Side-chain replacements in a minibinder against bacterial acylphosphatase

The target is a bacterial acylphosphatase, a small enzyme that hydrolyzes acyl phosphates. Its site comprises a glycine-rich loop, the helix after it, and nearby strands and loops. The binder has 64 residues in three helices.

Target sequence: MVSMGAEDARAAWRITGKVQGVGFRYFVARHAQILGVRGWARNLADGSVEVQARGTSAALAALERVLGEGPPHSRVERVAALPPSGSLERASSFTIESEFGWT

Starting binder: PSLDMLLFRGELTEREVEEIIEKRIEIIKRKIKNAKSKKDETKVRLAINDLKDFIVVAEEIFSQ

The predicted pose of the binder on its target:
């Protein structure tokens, strides 16, 4: 009962605006670390940023507000919900991911 | 803890931070070269934005 997703809530967002090339993913990763949120952030080909997150409901709500602020010199135009990825089941930390498998 | 986390916490010496920044830039430059050789304009643009993202963070660390 008290384990109603306290550490297992999941959320994902697509962030549009001036959000690539401005340190957005690093800004998100820093806040996720402080909040205890696991998952990843990545730049998408269309210029948006995708964030996939797992943590407490309170931490995810706080992270969503952070996404709306963005770092200096960014301009967040929209934070739109996405379906959470099944890969969040395996997330043990918050990472910054490259698009298109460049590793 | 991840390299990015250590960098953001300021727990490293100035020399260690410089070495990490140089290595990360080299990796990203190689991504740009590879994408250019494959003539993949989308991957070139994404790799350049990776570099810009990282430079913003590096400047914040050294401007403090």
């Amino acid at each position: 009962m008290v384990s109603m997703g306290a550490e297992d809530a999941r959320a994902a967002w697509r962030i549009t605006g001036k959000v690539q090339g401005v340190g957005f993913r690093y800004f998100v990763a820093r806040h996720a670390q402080i909040l205890g949120v696991r998952g990843w952030a990545r730049n998408l080909a269309d210029g948006s940023v995708e964030v996939q997150a797992r943590g407490t409901s309170a931490a995810l709500a706080a992270l969503e507000r952070v996404l709306g602020e963005g770092p200096p010199h960014s301009r967040v135009e929209r934070v739109a919900a996405l379906p959470p990825s099944g890969s969040l089941e395996r997330a043990s930390s918050f990472t910054i991911e490259s698009e298109f498998g460049w590793t | 803890p991840s390299l990015d986390m250590l960098l953001f916490r300021g727990e490293l010496t100035e020399r260690e931070v410089e070495e990490i920044i140089e290595k990360r830039i080299e990796i990203i430059k190689r991504k740009i070269k590879n994408a250019k050789s494959k003539k993949d304009e989308t991957k070139v643009r994404l790799a350049i934005n990776d570099l810009k993202d990282f430079i913003v963070v590096a400047e914040e660390i050294f401007s403090q």

At the outset, binder helix 3 lies along the target's loop from Gln20 to Gly23 and reaches Arg25, Tyr26, Asn43 and Ala45, while helices 1 and 2 meet the target's helix. All structures and binding effects here are computed, and however plausible, they are not measurements. Every replacement is in the binder, and each mutant is compared with the reference, the best design up to that point.

The first mutant, I27M, changes a helix 2 isoleucine with no steady target contact. The binder bearing it is predicted to stick about as well as the starting design, which remains the reference. Met27 only grazes the target's Trp102, and binder Arg45 gains a hydrogen bond to the target's Ala45 backbone, apparently to little effect.

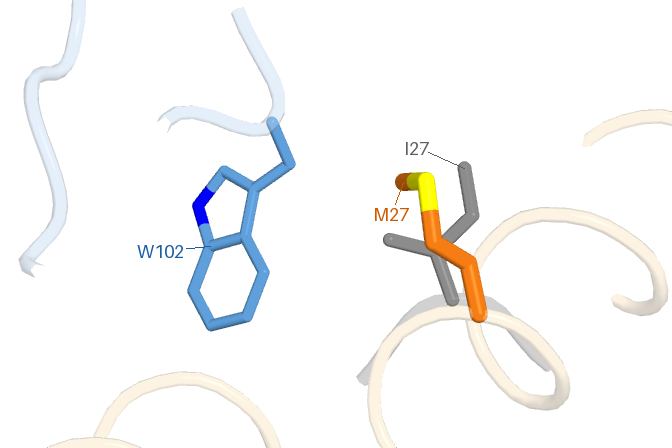
I27M beside the target's Trp102, with the old side chain gray, the new one orange and target residues blue. These views use one predicted model apiece and draw its polar contacts as dashes; the text follows the consensus of the predictions, so the two can differ.

In F8G/R24F/K31M, Phe8 starts against the target's Tyr26 and Arg30, Arg24 hydrogen-bonds to Tyr26, and Lys31 brushes Ser98. Our calculations indicate that this combination favors complex formation, and it becomes the reference. Gly8 and Met31 make no steady contact, but the binder's new Phe24 rests on the target's Trp102, and binder Ala47 gains the target's Phe100. Burying these aromatic rings may outweigh the losses, which include the bond from binder Asp53 to the target's Asn43, though no single replacement can be credited.

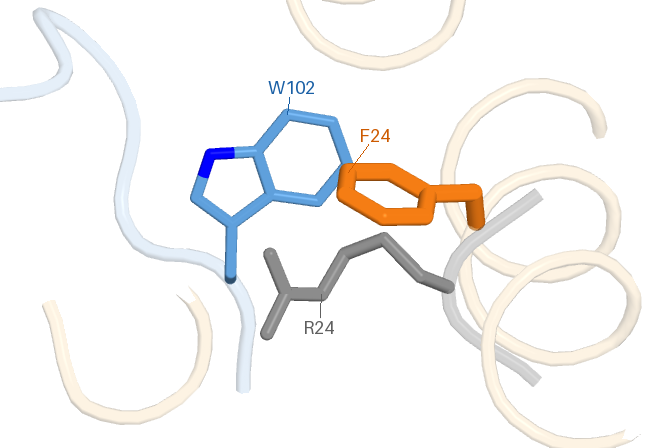
R24F near the target's Trp102, with the old binder laid onto the new pose.

N49H/K52N alters helix 3, where Asn49 hydrogen-bonds to the target's Gln20, and both Asn49 and Lys52 lie against Gly21. The predicted effect on binding is unfavorable. His49 keeps the hydrogen bond but leaves Gly21, Asn52 still touches that glycine, and binder Asp4 gains a bond to the target's Ile96 backbone. These modest shifts do not clearly explain the decline.

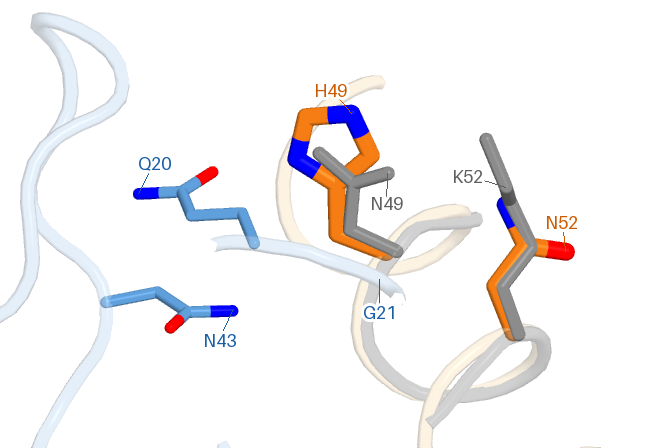
N49H and K52N with the target's Gln20, Gly21 and Asn43.

K23W/A47M enlarges Lys23, which has no steady partner, and Ala47, which sits on the target's Phe100. This binder is expected to hold less well than the reference. Trp23 hardly reaches Phe100, while Met47 packs against it as alanine does. The extra bulk finds no new partner and may be awkward to accommodate.

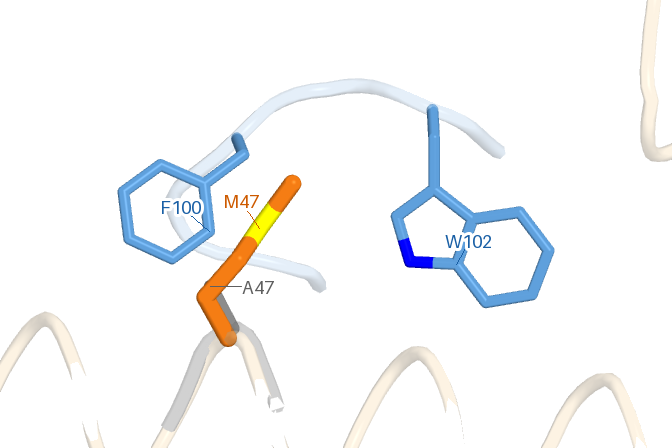
A47M with the target's Phe100 and Trp102.

L7Y/D53N replaces Leu7, at the fringe of the target's Tyr26, and Asp53, which hydrogen-bonds to the target's backbone at Gly21, Val22 and Gly23, pairs with Arg25 and packs on Tyr26. The calculations indicate that the pair strongly disfavors complex formation, and no reliable pose emerges. Backbone amides beside an arginine make a natural seat for an anion, so losing the charge is a likely cause, although Tyr7 may contribute.

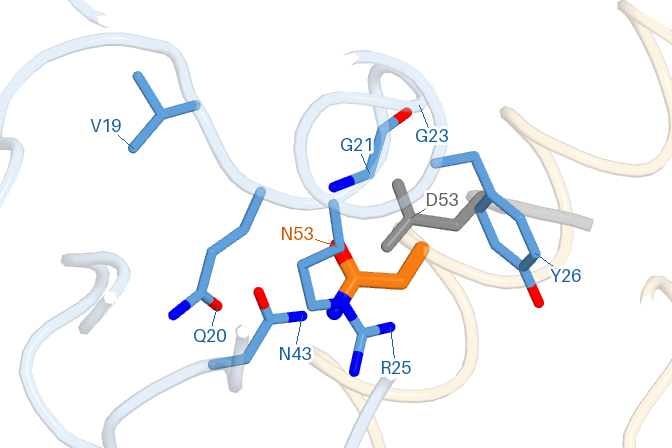
D53N laid onto the earlier design's pose, with target residues including Gly21, Gly23, Arg25 and Tyr26.

In K43M/L46K/N49Y, Lys43 has no steady contact, Leu46 nestles against the target's Asn43, Ala45 and Glu99, and Asn49 meets Gln20 and Gly21. The computed effect is highly unfavorable. The binder cannot be placed with confidence, so there are no new contacts to read. A charge at the packed position 46 or a large ring at 49 could each be responsible.

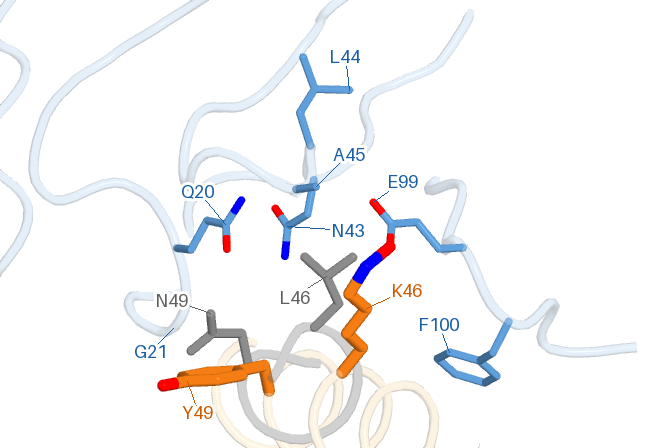
L46K and N49Y amid the target's Gln20, Gly21, Asn43, Ala45 and Glu99.

L7V/A47I/K52Y changes residues that lightly touch the target's Tyr26, pack on Phe100 and pack on Gly21, respectively. The resulting binder is predicted to stick far worse than the reference. Each new side chain keeps its partner, and binder Ser2 and Lys23 even reach the target's Thr103 and Trp102, so the contacts do not explain the loss. Valine and isoleucine are beta-branched and may suit these helices less well than leucine and alanine.

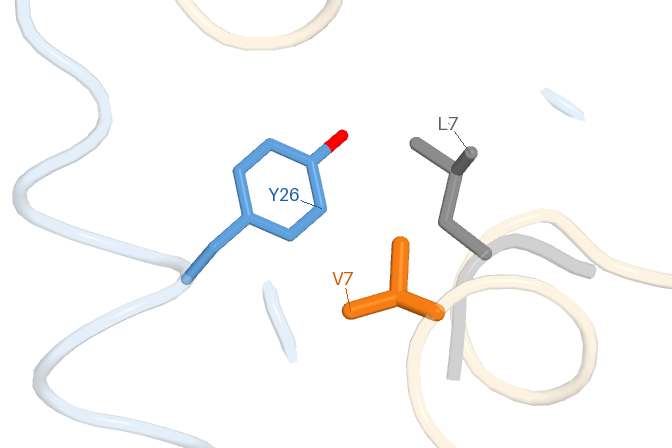
L7V next to the target's Tyr26.

L3I/L46Y replaces Leu3, which lacks a steady contact, and Leu46, seated on the target's Asn43, Ala45 and Glu99. Our calculations indicate that complex formation is strongly disfavored. Ile3 reaches the target's Trp102, and Tyr46 hydrogen-bonds to the Ala45 backbone but leaves Asn43. Binder Thr42 and Asn49 also lose their packing on the target's Ala45 and Gln20, suggesting that the ring pushes this stretch of helix out of place.

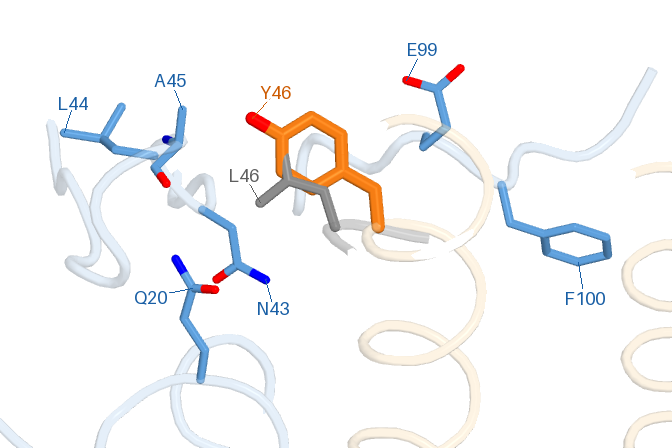
L46Y with the target's Asn43, Leu44, Ala45 and Glu99.

L46M/V56M changes the same leucine along with Val56, which covers the target's Val22 and Gly23. The effect is predicted to be unfavorable for binding. Met46 keeps the leucine's partners and adds the target's Leu44, whereas Met56 gives up Gly23. Flexible methionines may fit less snugly than the branched originals, but their effects cannot be separated.

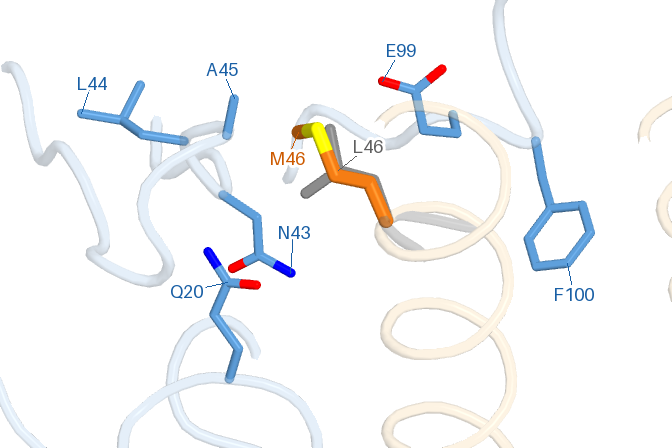
L46M with the target's Asn43, Leu44, Ala45 and Glu99.

N49M removes the amide that hydrogen-bonds to the target's Gln20 and lies beside Gly21. The binder bearing it is expected to stick about as well as the reference, which stays unchanged. Met49 simply packs on Gln20. The hydrogen bond therefore seems dispensable, or else nonpolar packing makes up for it.

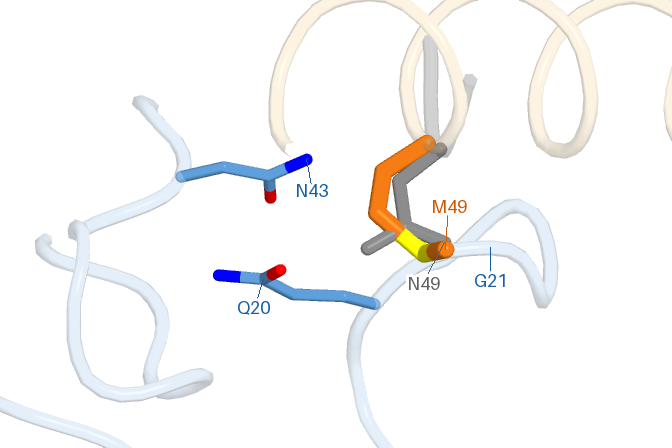
N49M with the target's Gln20, Gly21 and Asn43.

L46K alone puts a charged side chain where leucine meets the target's Asn43, Ala45 and Glu99. The calculations indicate that it strongly disfavors complex formation, leaving no dependable pose. Despite the nearby glutamate, this spot appears to need compact nonpolar packing, and lysine would be costly to strip of water. This replacement could by itself account for the result with K43M/L46K/N49Y.

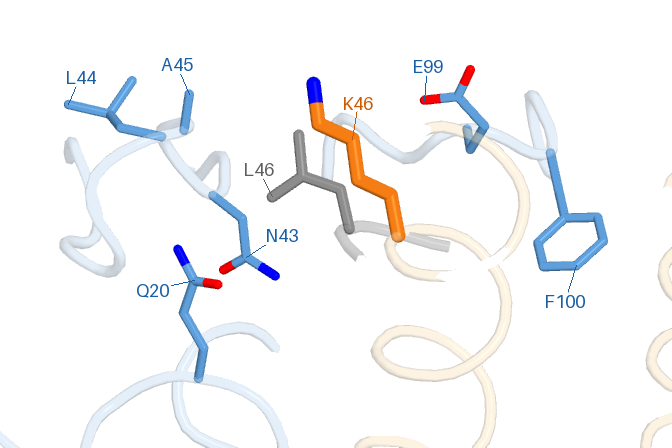
L46K with the target's Asn43, Leu44, Ala45 and Glu99.

In D4E/T42V, Asp4 has no steady contact and Thr42 rests on the target's Ala45. The computed effect is favorable, and this mutant becomes the reference. Glu4 just reaches the target's Arg25, Tyr26 and Ile96, Val42 stays on Ala45, and binder Asp53 loses its packing on Tyr26. Glutamate's longer reach may help, as may a methyl in place of a hydroxyl beside alanine.

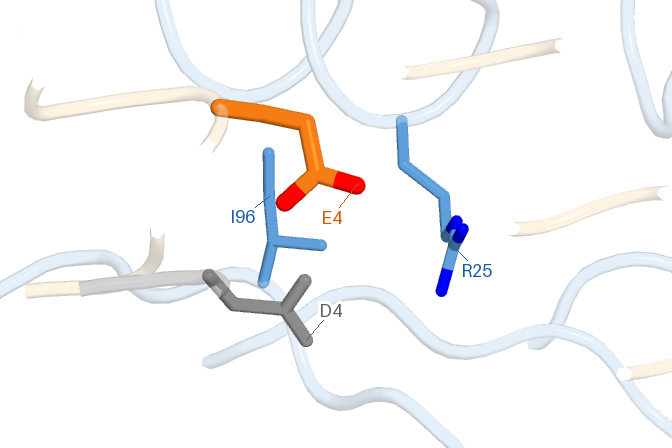
D4E near the target's Arg25 and Ile96, with the old binder laid onto the new pose.

I28V/V42F/D53S replaces Ile28 on the target's Phe100, Val42 on Ala45, and Asp53 in the glycine-rich loop. This binder is predicted to hold far less well than the reference. Val28 and Phe42 keep their partners, and binder Met5 gains the target's Tyr26 and Ala29. Ser53, however, retains only the backbone bond to Gly21 and has no salt bridge to Arg25, which is probably the main cost.

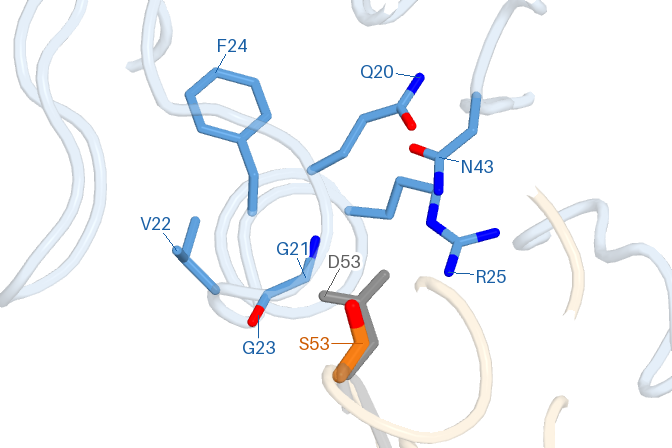
D53S with the target's Gly21, Val22, Gly23 and Arg25.

G8L restores a side chain where glycine scarcely touches the target's Tyr26. Our calculations indicate that it favors complex formation, so it joins the reference. Leu8 packs against the target's Tyr26, Ala29 and Arg30. Binder Glu4 now packs on Ile96 and hydrogen-bonds to Ser98, and binder Asp53 regains Tyr26. Leucine likely fills a gap against the target's helix while steadying the binder's own helix better than glycine does.

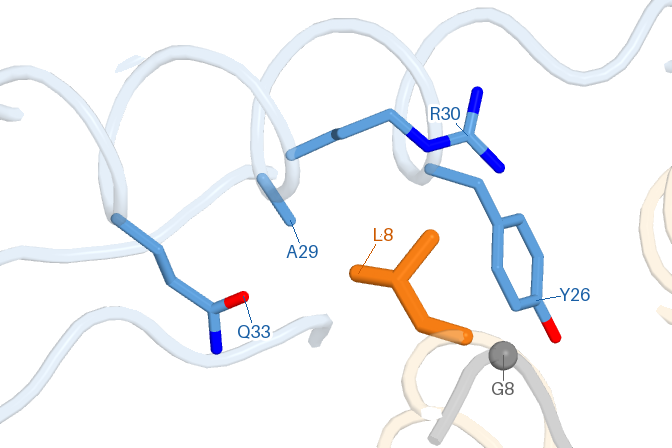
G8L with the target's Tyr26, Ala29, Arg30 and Gln33.

F24W/D50H/D53Y changes binder Phe24, which lies on the target's Phe100 and Trp102, and both Asp50 and Asp53, which form salt bridges with Arg25. Asp50 also packs on Ser98 and Phe100 and bonds to the Glu99 backbone, while Asp53 holds the glycine-rich loop. The predicted effect is severely unfavorable, with no trustworthy pose. Exchanging both acids for rings plausibly leaves the arginine unpaired and crowds the loop.

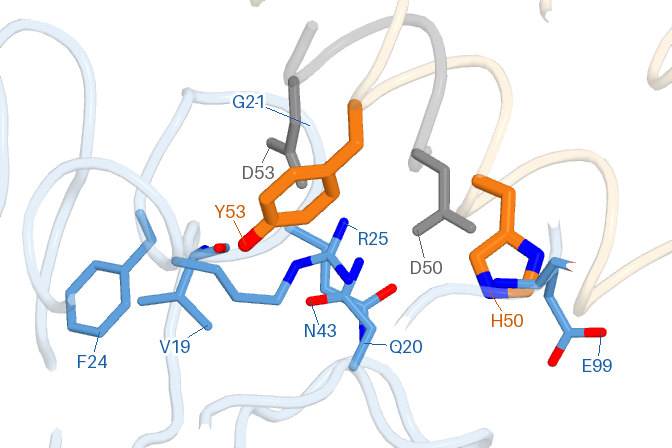
D53Y and D50H laid onto the earlier design's pose, with target residues including Gly21, Arg25, Asn43 and Glu99.

F24R/D50E returns arginine to the position covering the target's Phe100 and Trp102 and lengthens the acid paired with Arg25. The binder bearing both is expected to stick far worse than the reference. Glu50 keeps the salt bridge and hydrogen-bonds to the target's Ser98 and Trp102, while Arg24 touches only Trp102. Binder Ile28 and Met31 gain aromatic neighbors, but Glu4, Leu8 and Ile27 each lose a contact. A charge amid the nonpolar packing at 24 is a plausible liability, though it is not tested alone.

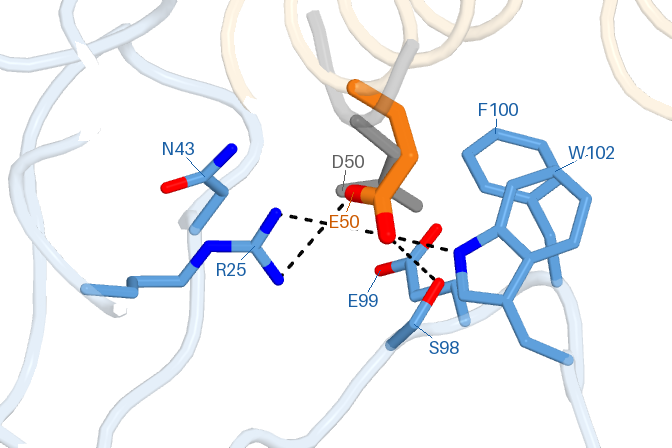
D50E with the target's Arg25, Ser98, Glu99, Phe100 and Trp102.

I27M/D50E combines the longer acid at 50, where aspartate meets the target's Arg25, Ser98, Glu99 and Phe100, with a change at Ile27, now resting on Phe100. The calculations indicate that this pair favors complex formation, and it becomes the reference. Met27 spans the target's Phe100 and Trp102. Glu50 trades the Arg25 salt bridge for packing, keeps the Glu99 backbone bond and adds hydrogen bonds to Ser98 and Trp102. Binder Met31 and Leu46 gain Phe100 as binder Phe24 and Ile28 leave it.

Both replacements may help grip this end of the target. I27M alone was neutral in the starting design, so either its surroundings now suit it or Glu50 supplies the gain. The result also points toward F24R as the problem in the previous mutant.

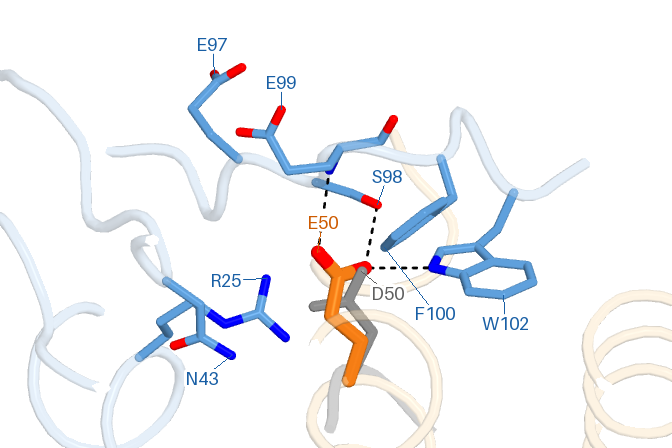
D50E with target residues including Arg25, Ser98, Glu99, Phe100 and Trp102.

A47E/N49I/E50P replaces Ala47 on the target's Phe100, Asn49 on Gln20, and Glu50 with its bonds to Ser98, Glu99 and Trp102. The computed effect is strongly unfavorable, and no convincing pose is found. Proline would erase those bonds and probably distort helix 3, while Glu47 would press a charge against an aromatic face.

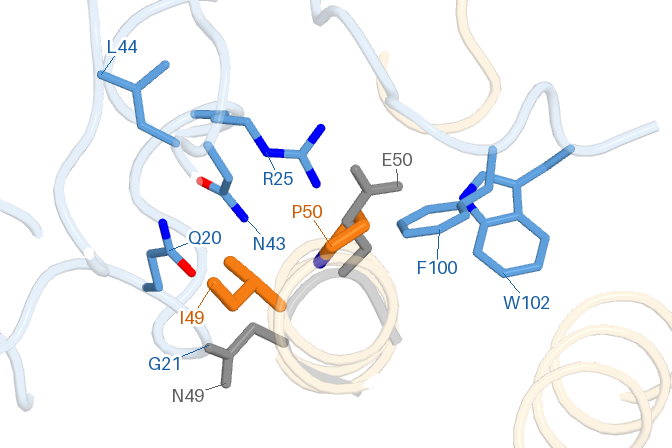
E50P and N49I laid onto the earlier design's pose, with target residues including Gln20, Arg25, Phe100 and Trp102.

L7M/D53N changes Leu7, now packed on the target's Tyr26, and Asp53, which engages the loop backbone, Arg25, Tyr26 and Asn43. This binder is predicted to stick far worse than the reference and again has no reliable pose. D53N gives the same result alongside tyrosine or the milder methionine at 7, which implicates the lost charge without isolating it.

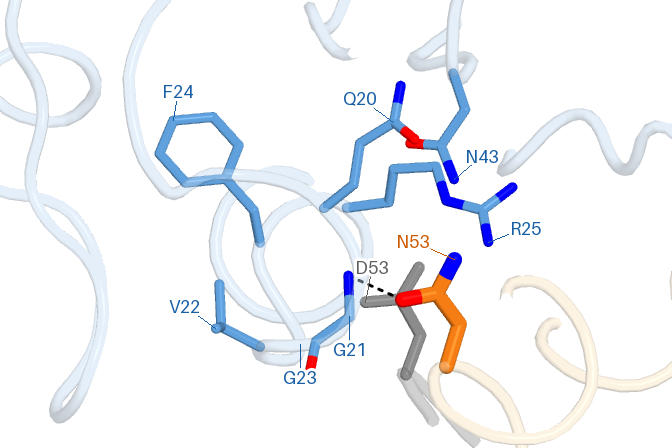
D53N with the target's Gly21, Val22, Gly23, Arg25 and Asn43.

The best design overall is the reference reached with I27M/D50E, carrying D4E/F8L/R24F/I27M/K31M/T42V/D50E relative to the start. It is predicted to bind far better than the starting binder, with a confidently modelled interface.

Final binder: PSLEMLLLRGELTEREVEEIIEKFIEMIKRMIKNAKSKKDEVKVRLAINELKDFIVVAEEIFSQ

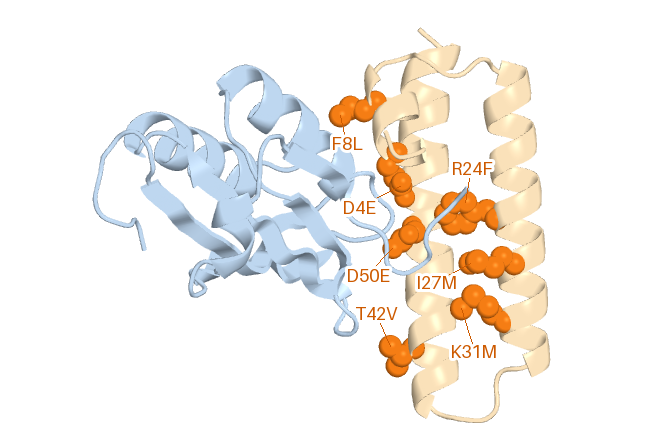
The whole final complex, with the target pale blue, the binder pale orange and side chains that differ from the start as orange spheres.

The predictions favor a binder built around aspartate at 53, facing the target's backbone from Gly21 to Gly23 and pairing with Arg25. They favor an acid at 50, with glutamate reaching the target's Ser98, Glu99 and Trp102, and leucine at 46 against Asn43, Leu44 and Ala45. Around these, they favor nonpolar cover: leucine over glycine at 8 against the target's Tyr26, Ala29 and Arg30, and binder Phe24, Met27, Met31 and a small Ala47 around the target's Phe100 and Trp102. Glu4 and Val42 are favored as a pair, and position 49 accepts asparagine or methionine.

The clearest thing to avoid is lysine at 46. On the evidence of combined replacements, the predictions also disfavor a neutral residue at 53, tyrosine at 46, arginine in place of phenylalanine at 24, proline or histidine at 50, and anything larger than alanine at 47. Several of these mutants gain contacts and still fare worse in the calculations, so keeping the central charge and close fit appears to matter more than touching more of the target.